Side-chain swaps in a nanobody against a DUF4440 protein

The target is a DUF4440 domain-containing protein from Actinomycetes, possibly a single domain of it: MSATDLDEFTQLYERHVGFVRTGDMRSALADMAPDRLPTVFDGVDVPRSPVERAEIVNVYADGDRRVGEAVYHLASGPLGLRSTWELREGRWLATGLENFSPDPGSASTSPGTGAPS

The starting nanobody, numbered sequentially along its chain, is: QVQLQESGGGLVQPGGSLRLSCAASGFTFDFLVMSWVRQAPGEGREWVSTIYQDGSRKYYADSVEGRFTIARDNVKNTLYLLMDSLKSDDTAVYYCARLADPSERGLKTYWGQGTQVTVSS

Predicted structure:
Amino acid sequence: MSATDLDEFTQLYERHVGFVRTGDMRSALADMAPDRLPTVFDGVDVPRSPVERAEIVNVYADGDRRVGEAVYHLASGPLGLRSTWELREGRWLATGLENFSPDPGSASTSPGTGAPS
Amino acid sequence: QVQLQESGGGLVQPGGSLRLSCAASGFTFDFLVMSWVRQAPGEGREWVSTIYQDGSRKYYADSVEGRFTIARDNVKNTLYLLMDSLKSDDTAVYYCARLADPSERGLKTYWGQGTQVTVSS
Repeated sequence: MSATDLDEFTQLYERHVGFVRTGDMRSALADMAPDRLPTVFDGVDVPRSPVERAEIVNVYADGDRRVGEAVYHLASGPLGLRSTWELREGRWLATGLENFSPDPGSASTSPGTGAPS
Repeated sequence: QVQLQESGGGLVQPGGSLRLSCAASGFTFDFLVMSWVRQAPGEGREWVSTIYQDGSRKYYADSVEGRFTIARDNVKNTLYLLMDSLKSDDTAVYYCARLADPSERGLKTYWGQGTQVTVSS
């Protein structure tokens, strides 16, 4: 996988996370695949208002797809949101969303009290 | 209350044309992304087309591109699907959908009741 391709996606993903952090839902929705919009949020928690802090914790390639993982810090606690992206007509568009449990430190540390639910 | 009502379906011969309408109420129409989705008998739902808030971005499923045109009239709060060169495979119930509304602080999709399109010789 070309480093240039991942760098280009990372810049786009940083911008996208900014839209979500500031509550710019119009711009955030414009980054999503039009065919997936009717159902992509089913069963997924997302920030519903601006949050003070967001951090990107991982960006990687999965075959032809790209994956971005960000943690949004809400008053109710951290919200992990993983998005899967596909290249469509020269644009990276988000095609899937799921939540994950944020780790506060190294990848080997897991939140034990949240996992058994 | 958000309401979506589709109309304009019917029986048409292959090669014919129809225009579907979706009257919207209970929300600020011109701020929202709108879609058409269809469901053929015994099948899952299939995305047909999406139009963004100002009408400048329009997207179509491969199966309908070049034959269908999505449009919106933000003065009349109405979404349209202009269908040309209809084929038997287009037979389905057609639903309009209203996607996320930032003013409602949610990302809830609202669906109409659907309008039947039947293409048969």

Every structure and outcome here comes from prediction, and none has been measured.

Q: What happens when the nanobody takes F31→E and S35→T in CDR1, along with L99→E in CDR3?

A: It ranks far worse than the starting design, which remains the template, the best design so far. Binder L99 originally rests against target L37 and P38, while F31 grazes target R26 and S35 grazes target P34 and P38. The variant cannot be placed reliably on the target. A charge on a nonpolar patch is a plausible cause, but the swaps are not tested separately.

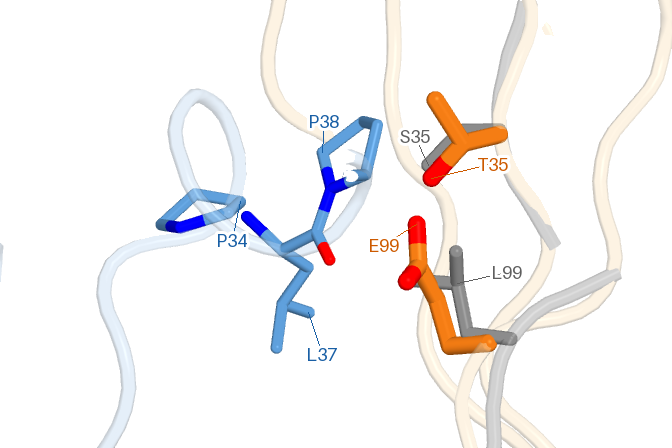
L99→E and S35→T near target P34, L37 and P38, with old side chains gray, new ones orange and target residues blue. In every panel, a dashed line is a polar contact in that particular model; some don't hold up in repeat predictions, and the text doesn't count them.

Q: How does a positive charge fare at that CDR3 position, with L99→R alone?

A: This also ranks far worse. Leucine's fit against target L37 and P38 gives way to a complex with no dependable arrangement. Arginine is long and costly to strip of water, so the position probably needs a hydrophobic side chain.

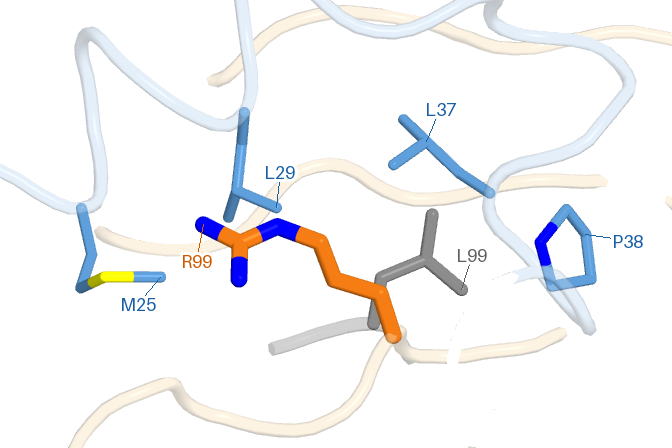
L99→R laid onto the earlier design's pose, beside target M25, L29, L37 and P38.

Q: What does T50→N do in CDR2?

A: The design ranks far worse. Binder T50 lies against target P34 and hydrogen bonds to its backbone, whereas the asparagine variant finds no convincing placement. Asparagine can donate a hydrogen bond too, but its different reach and lack of a methyl group may suit this spot poorly.

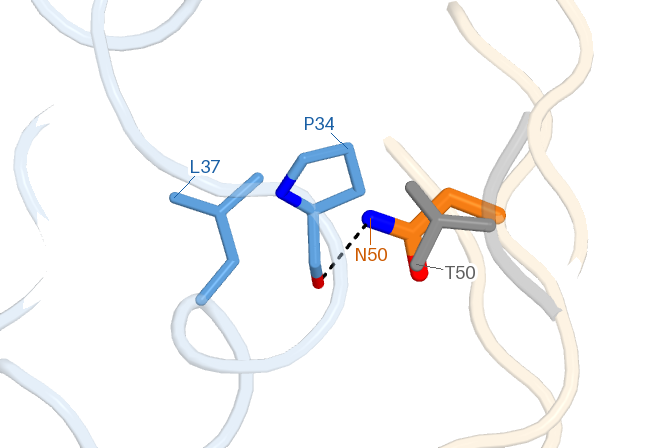
T50→N beside target P34 and L37.

Q: What comes of A100→L in CDR3?

A: It ranks far better and becomes the template. Neither alanine nor leucine keeps a consistent contact with the target, but the surrounding interface shifts. Binder L32 and Y52 now meet target L29, and binder V33 meets target L37. Meanwhile, binder L99 leaves target L37 and P38, and binder Q53 stops nestling against target R26. The larger side chain may act indirectly, by reshaping the loops.

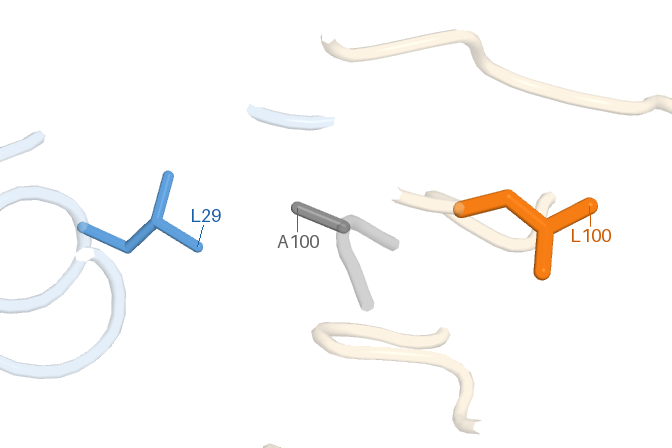
A100→L, shown with target L29.

Q: How about Y52→V and Q53→W in CDR2, together with T109→L in CDR3?

A: The combination ranks far worse. Binder Y52 covers target L29, A30 and L37 and hydrogen bonds to the L29 backbone, and valine keeps none of this. Binder W53 leans on target R26, where glutamine makes a hydrogen bond. Binder L109 still touches target P38 but lacks threonine's hydroxyl for bonding to its backbone.

Elsewhere, binder W47 gains contact with target P38, and a backbone hydrogen bond between binder E104 and target R48 disappears. The lost hydrogen bonds may matter, though no single swap can be blamed.

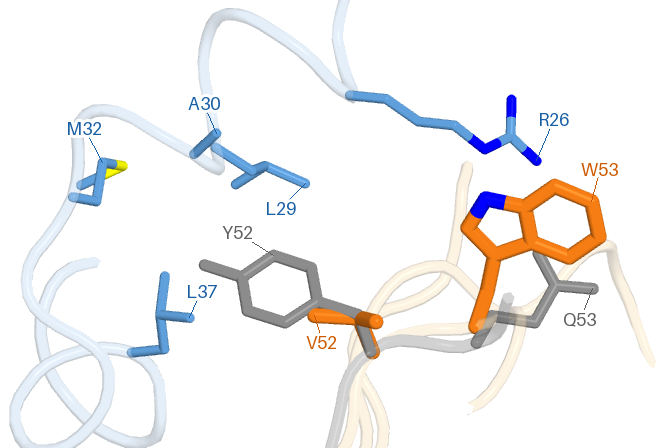
Y52→V and Q53→W among target R26, L29, A30 and L37.

Q: What follows from V33→T in CDR1, Y52→D in CDR2 and K108→R in CDR3?

A: This set ranks better, and all three swaps enter the template. Binder T33, similar in shape to valine, keeps the contact with target L37. Binder D52 gives up tyrosine's contacts with target L29, A30 and L37 and makes no lasting new one here. Position 108 has no regular partner before or after, and the backbone hydrogen bond between binder E104 and target R48 is lost. These contacts do not explain the gain.

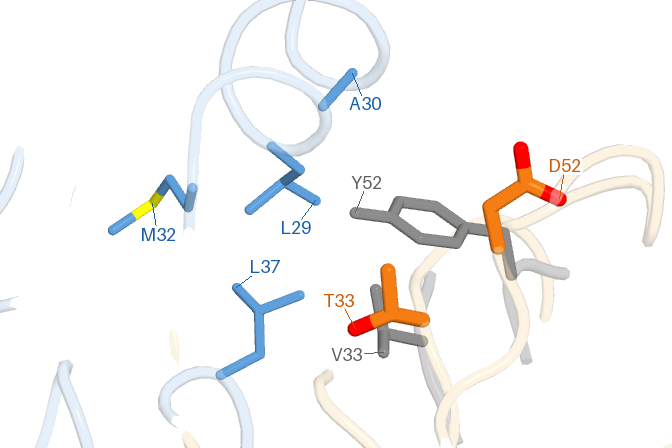
Y52→D and V33→T near target L29, A30, M32 and L37.

Q: What is the effect of D101→P in CDR3?

A: It ranks worse. Binder D101 brushes target R48, and proline loses that touch, although binder E104 recovers its backbone hydrogen bond to the same arginine. Removing a negative charge near a positive one may be the cost, and proline could also constrain the loop.

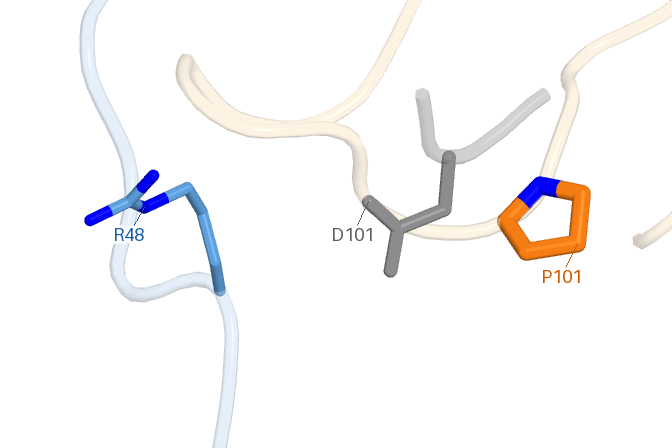
D101→P beside target R48.

Q: And E104→Q, a little further along CDR3?

A: The ranking is about the same, so the template keeps E104. Glutamate and its neutral counterpart both make only glancing contact with target R48, suggesting that this particular charge contributes little.

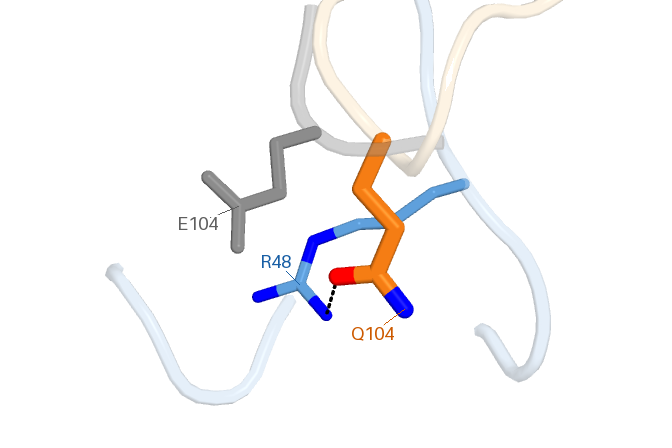
E104→Q with target R48.

Q: What happens with Q53→W in CDR2 plus G106→F and L107→F in CDR3?

A: The result ranks far worse. Binder W53 lies against target R26, as glutamine does in the template. Binder F106 skims target V44 and D45, where glycine skims target V46. Binder F107 retains leucine's contacts with target F41 and V46 and adds M25, L29 and R48.

However, framework residue W47 loses its hydrogen bond to the backbone of target P34. The combined bulk may nudge the nanobody out of position, even as it touches more residues.

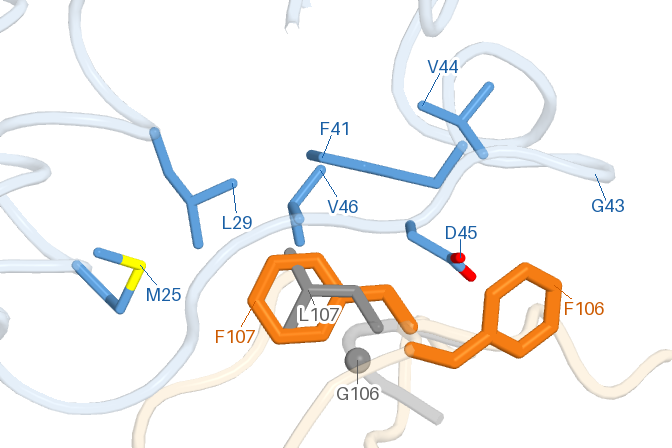
L107→F and G106→F amid target M25, L29, F41, V44, D45 and V46.

Q: How does P102→D in CDR3 turn out?

A: It ranks better and is carried into the template. Proline has no stable contact here, while binder D102 forms a backbone hydrogen bond with target R48. Replacing the rigid ring may let the loop turn toward the arginine, and the negative charge may add a longer-range attraction.

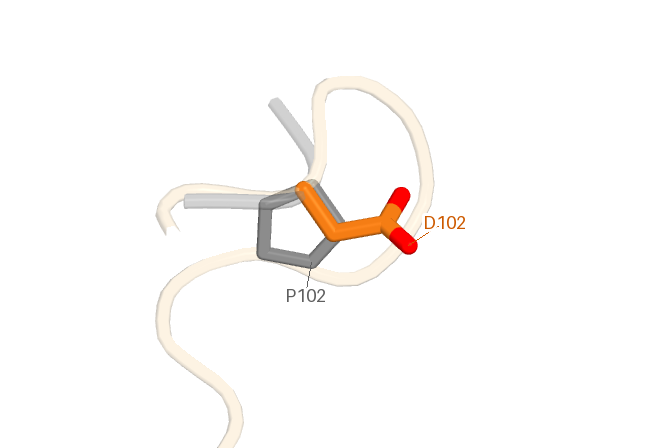
P102→D, with no target residue near enough to be drawn.

Q: What does R57→K change in CDR2?

A: The ranking hardly moves, and R57 stays. That binder arginine sits near the similarly charged target R26, whereas lysine has no persistent target contact. Easing this apparent repulsion brings no clear benefit, so it is probably a minor one.

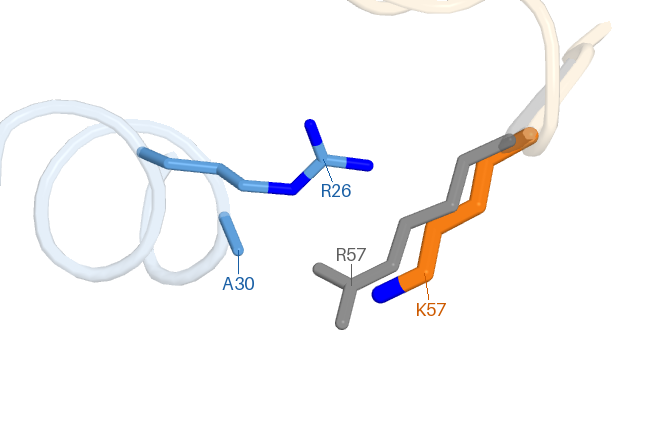
R57→K near target R26 and A30.

Q: What if T33→V in CDR1, D52→Y in CDR2 and D102→P in CDR3 restore the starting residues?

A: That design ranks far worse. Binder position 33 touches target L37 either way. In the current template, binder D52 forms a salt bridge with target R26, which tyrosine trades for contacts with target L29 and L37 and a hydrogen bond to the L29 backbone. Binder P102 loses the backbone bond to target R48, and binder L32 parts from target M25. Together, the links to the two arginines appear more valuable than tyrosine's packing.

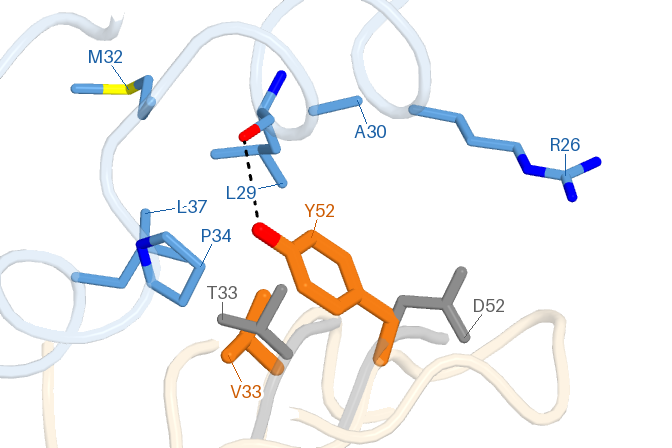
D52→Y and T33→V with target R26, L29, A30 and L37.

Q: Where does S35→V in CDR1 leave the design?

A: It ranks far worse. Serine only grazes target P38, while valine presses against it, and binder L32 loses contact with target M25. A nonpolar group beside proline sounds compatible, but there may be too little room for a branched side chain, or serine's hydroxyl may support the nanobody's own structure.

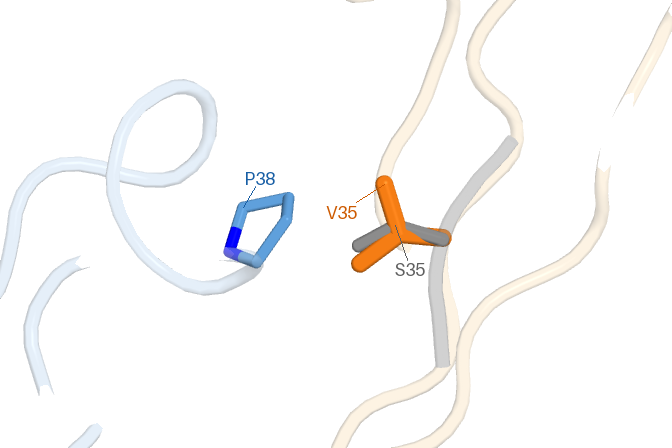
S35→V next to target P38.

Q: How does T33→W fare in CDR1?

A: Tryptophan ranks worse. It keeps threonine's contact with target L37 and also reaches target L29, but binder L32 loses its own hold on that residue. The backbone bond from binder D102 to target R48 goes too. The large ring seems to displace useful contacts.

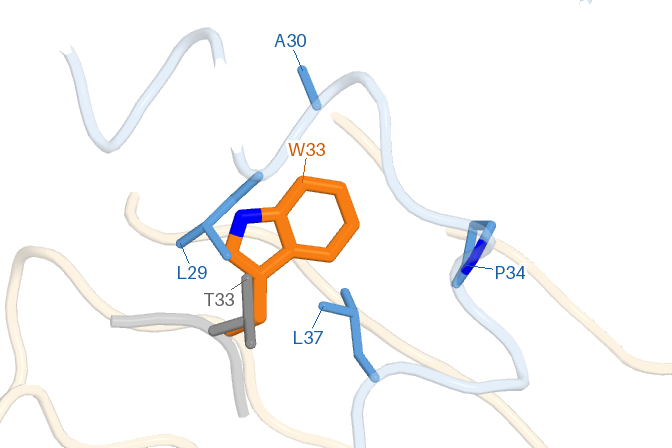
T33→W among target L29, A30, P34 and L37.

Q: What about T109→W in CDR3?

A: This one ranks far worse. Threonine sits against target P38 and bonds to its backbone. Tryptophan bonds to the backbone of target L37 instead and spreads over L37, P38 and F41. Binder L32 and L107 both lose target M25, and binder D101 loses the salt bridge it makes with target R48 in this template. Accommodating the ring probably disturbs the wider interface.

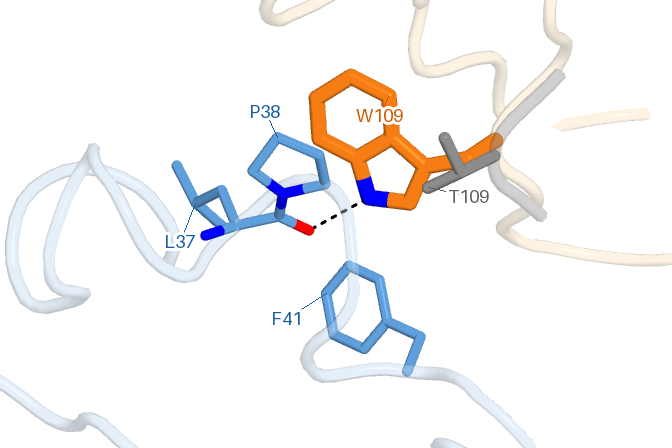
T109→W beside target L37, P38 and F41.

Q: What results from D54→T in CDR2?

A: The two designs rank about level, and the template is unchanged. Binder D54 has a salt bridge with target R26, which threonine reduces to a light touch. That bridge looks dispensable, perhaps because binder D52 also pairs with this arginine.

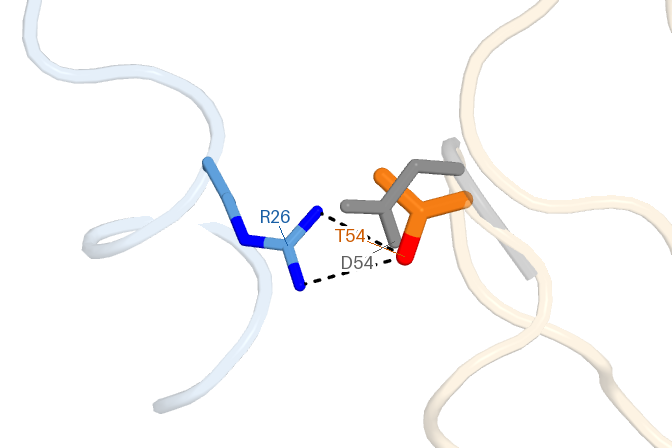
D54→T next to target R26.

Q: What does D101→R do in CDR3?

A: The charge reversal ranks worse. Aspartate's salt bridge with target R48 gives way to faint contact with target M25, and neighboring binder D102 loses its backbone bond to R48. Together with the proline result, this suggests that an acid suits position 101.

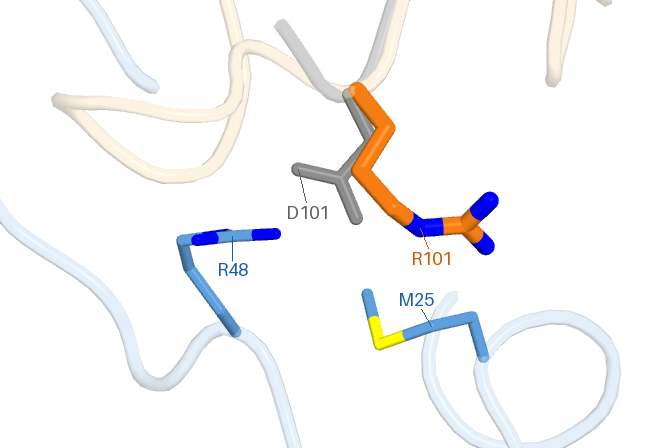
D101→R with target M25 and R48.

Q: How do D54→N in CDR2 and A97→F and D102→R in CDR3 fare together?

A: They rank worse, so none is kept. Binder N54 replaces the salt bridge to target R26 with a hydrogen bond. Binder F97 settles against target L37 and P38, where alanine only skims P38, and binder T109 gains target F41.

Binder R102 has no settled contact, so aspartate's backbone bond to target R48 is gone, as are the links from binder D101 and S103 to that arginine. Binder L32 also loses target M25. Disruption around target R48 is a likely cause, though the effects cannot be separated.

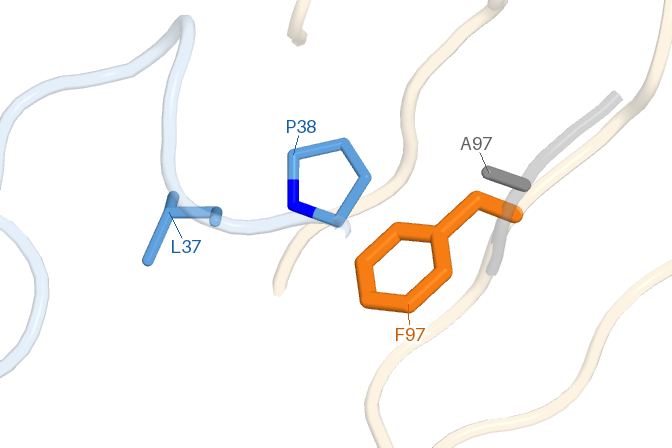
A97→F near target L37 and P38.

The best design overall carries V33→T, Y52→D, A100→L, P102→D and K108→R. It ranks far better than the start and has a confidently predicted interface. Its sequence is: QVQLQESGGGLVQPGGSLRLSCAASGFTFDFLTMSWVRQAPGEGREWVSTIDQDGSRKYYADSVEGRFTIARDNVKNTLYLLMDSLKSDDTAVYYCARLLDDSERGLRTYWGQGTQVTVSS

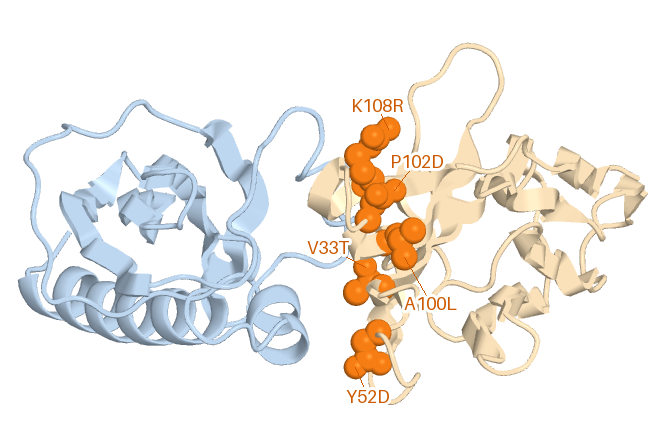
The whole final complex, with the target pale blue, the binder pale orange and side chains that differ from the start as orange spheres.

So what does this target want from a binder? Along the target loop containing P34 and P38, the predictions favor a close fit secured by hydrogen bonds to the target's backbone. Binder W47, T50 and Y59 gather around target P34, with W47 and T50 supplying the bonds. Binder V37, T109 and W111 surround target P38, with T109 supplying the bond. Threonine at binder positions 50 and 109 and serine at 35 are favored over the alternatives tried.

Across target M25, L29, F41 and V46, the predictions favor the hydrophobic cover of binder L32, L99 and L107. Leucine at binder position 100 appears to help indirectly, and a compact residue at 33 suits target L37.

Near the target's arginines, they favor acidic side chains. Binder D101 pairs with target R48, supported by backbone hydrogen bonds from binder D102 and S103. Binder D52 and D54 pair with target R26, and binder S56 adds a hydrogen bond. The benefit of D52 is never isolated, and the charge at binder position 54 or 104 can be removed singly with little effect.

The predictions argue against a charge at binder position 99, proline at 101 or 102, arginine at 101, and tryptophan at 33 or 109. Large aromatic swaps repeatedly add local contacts while costing others elsewhere, so the favored side chains are those that fit their own site and leave the rest of the modelled interface in place.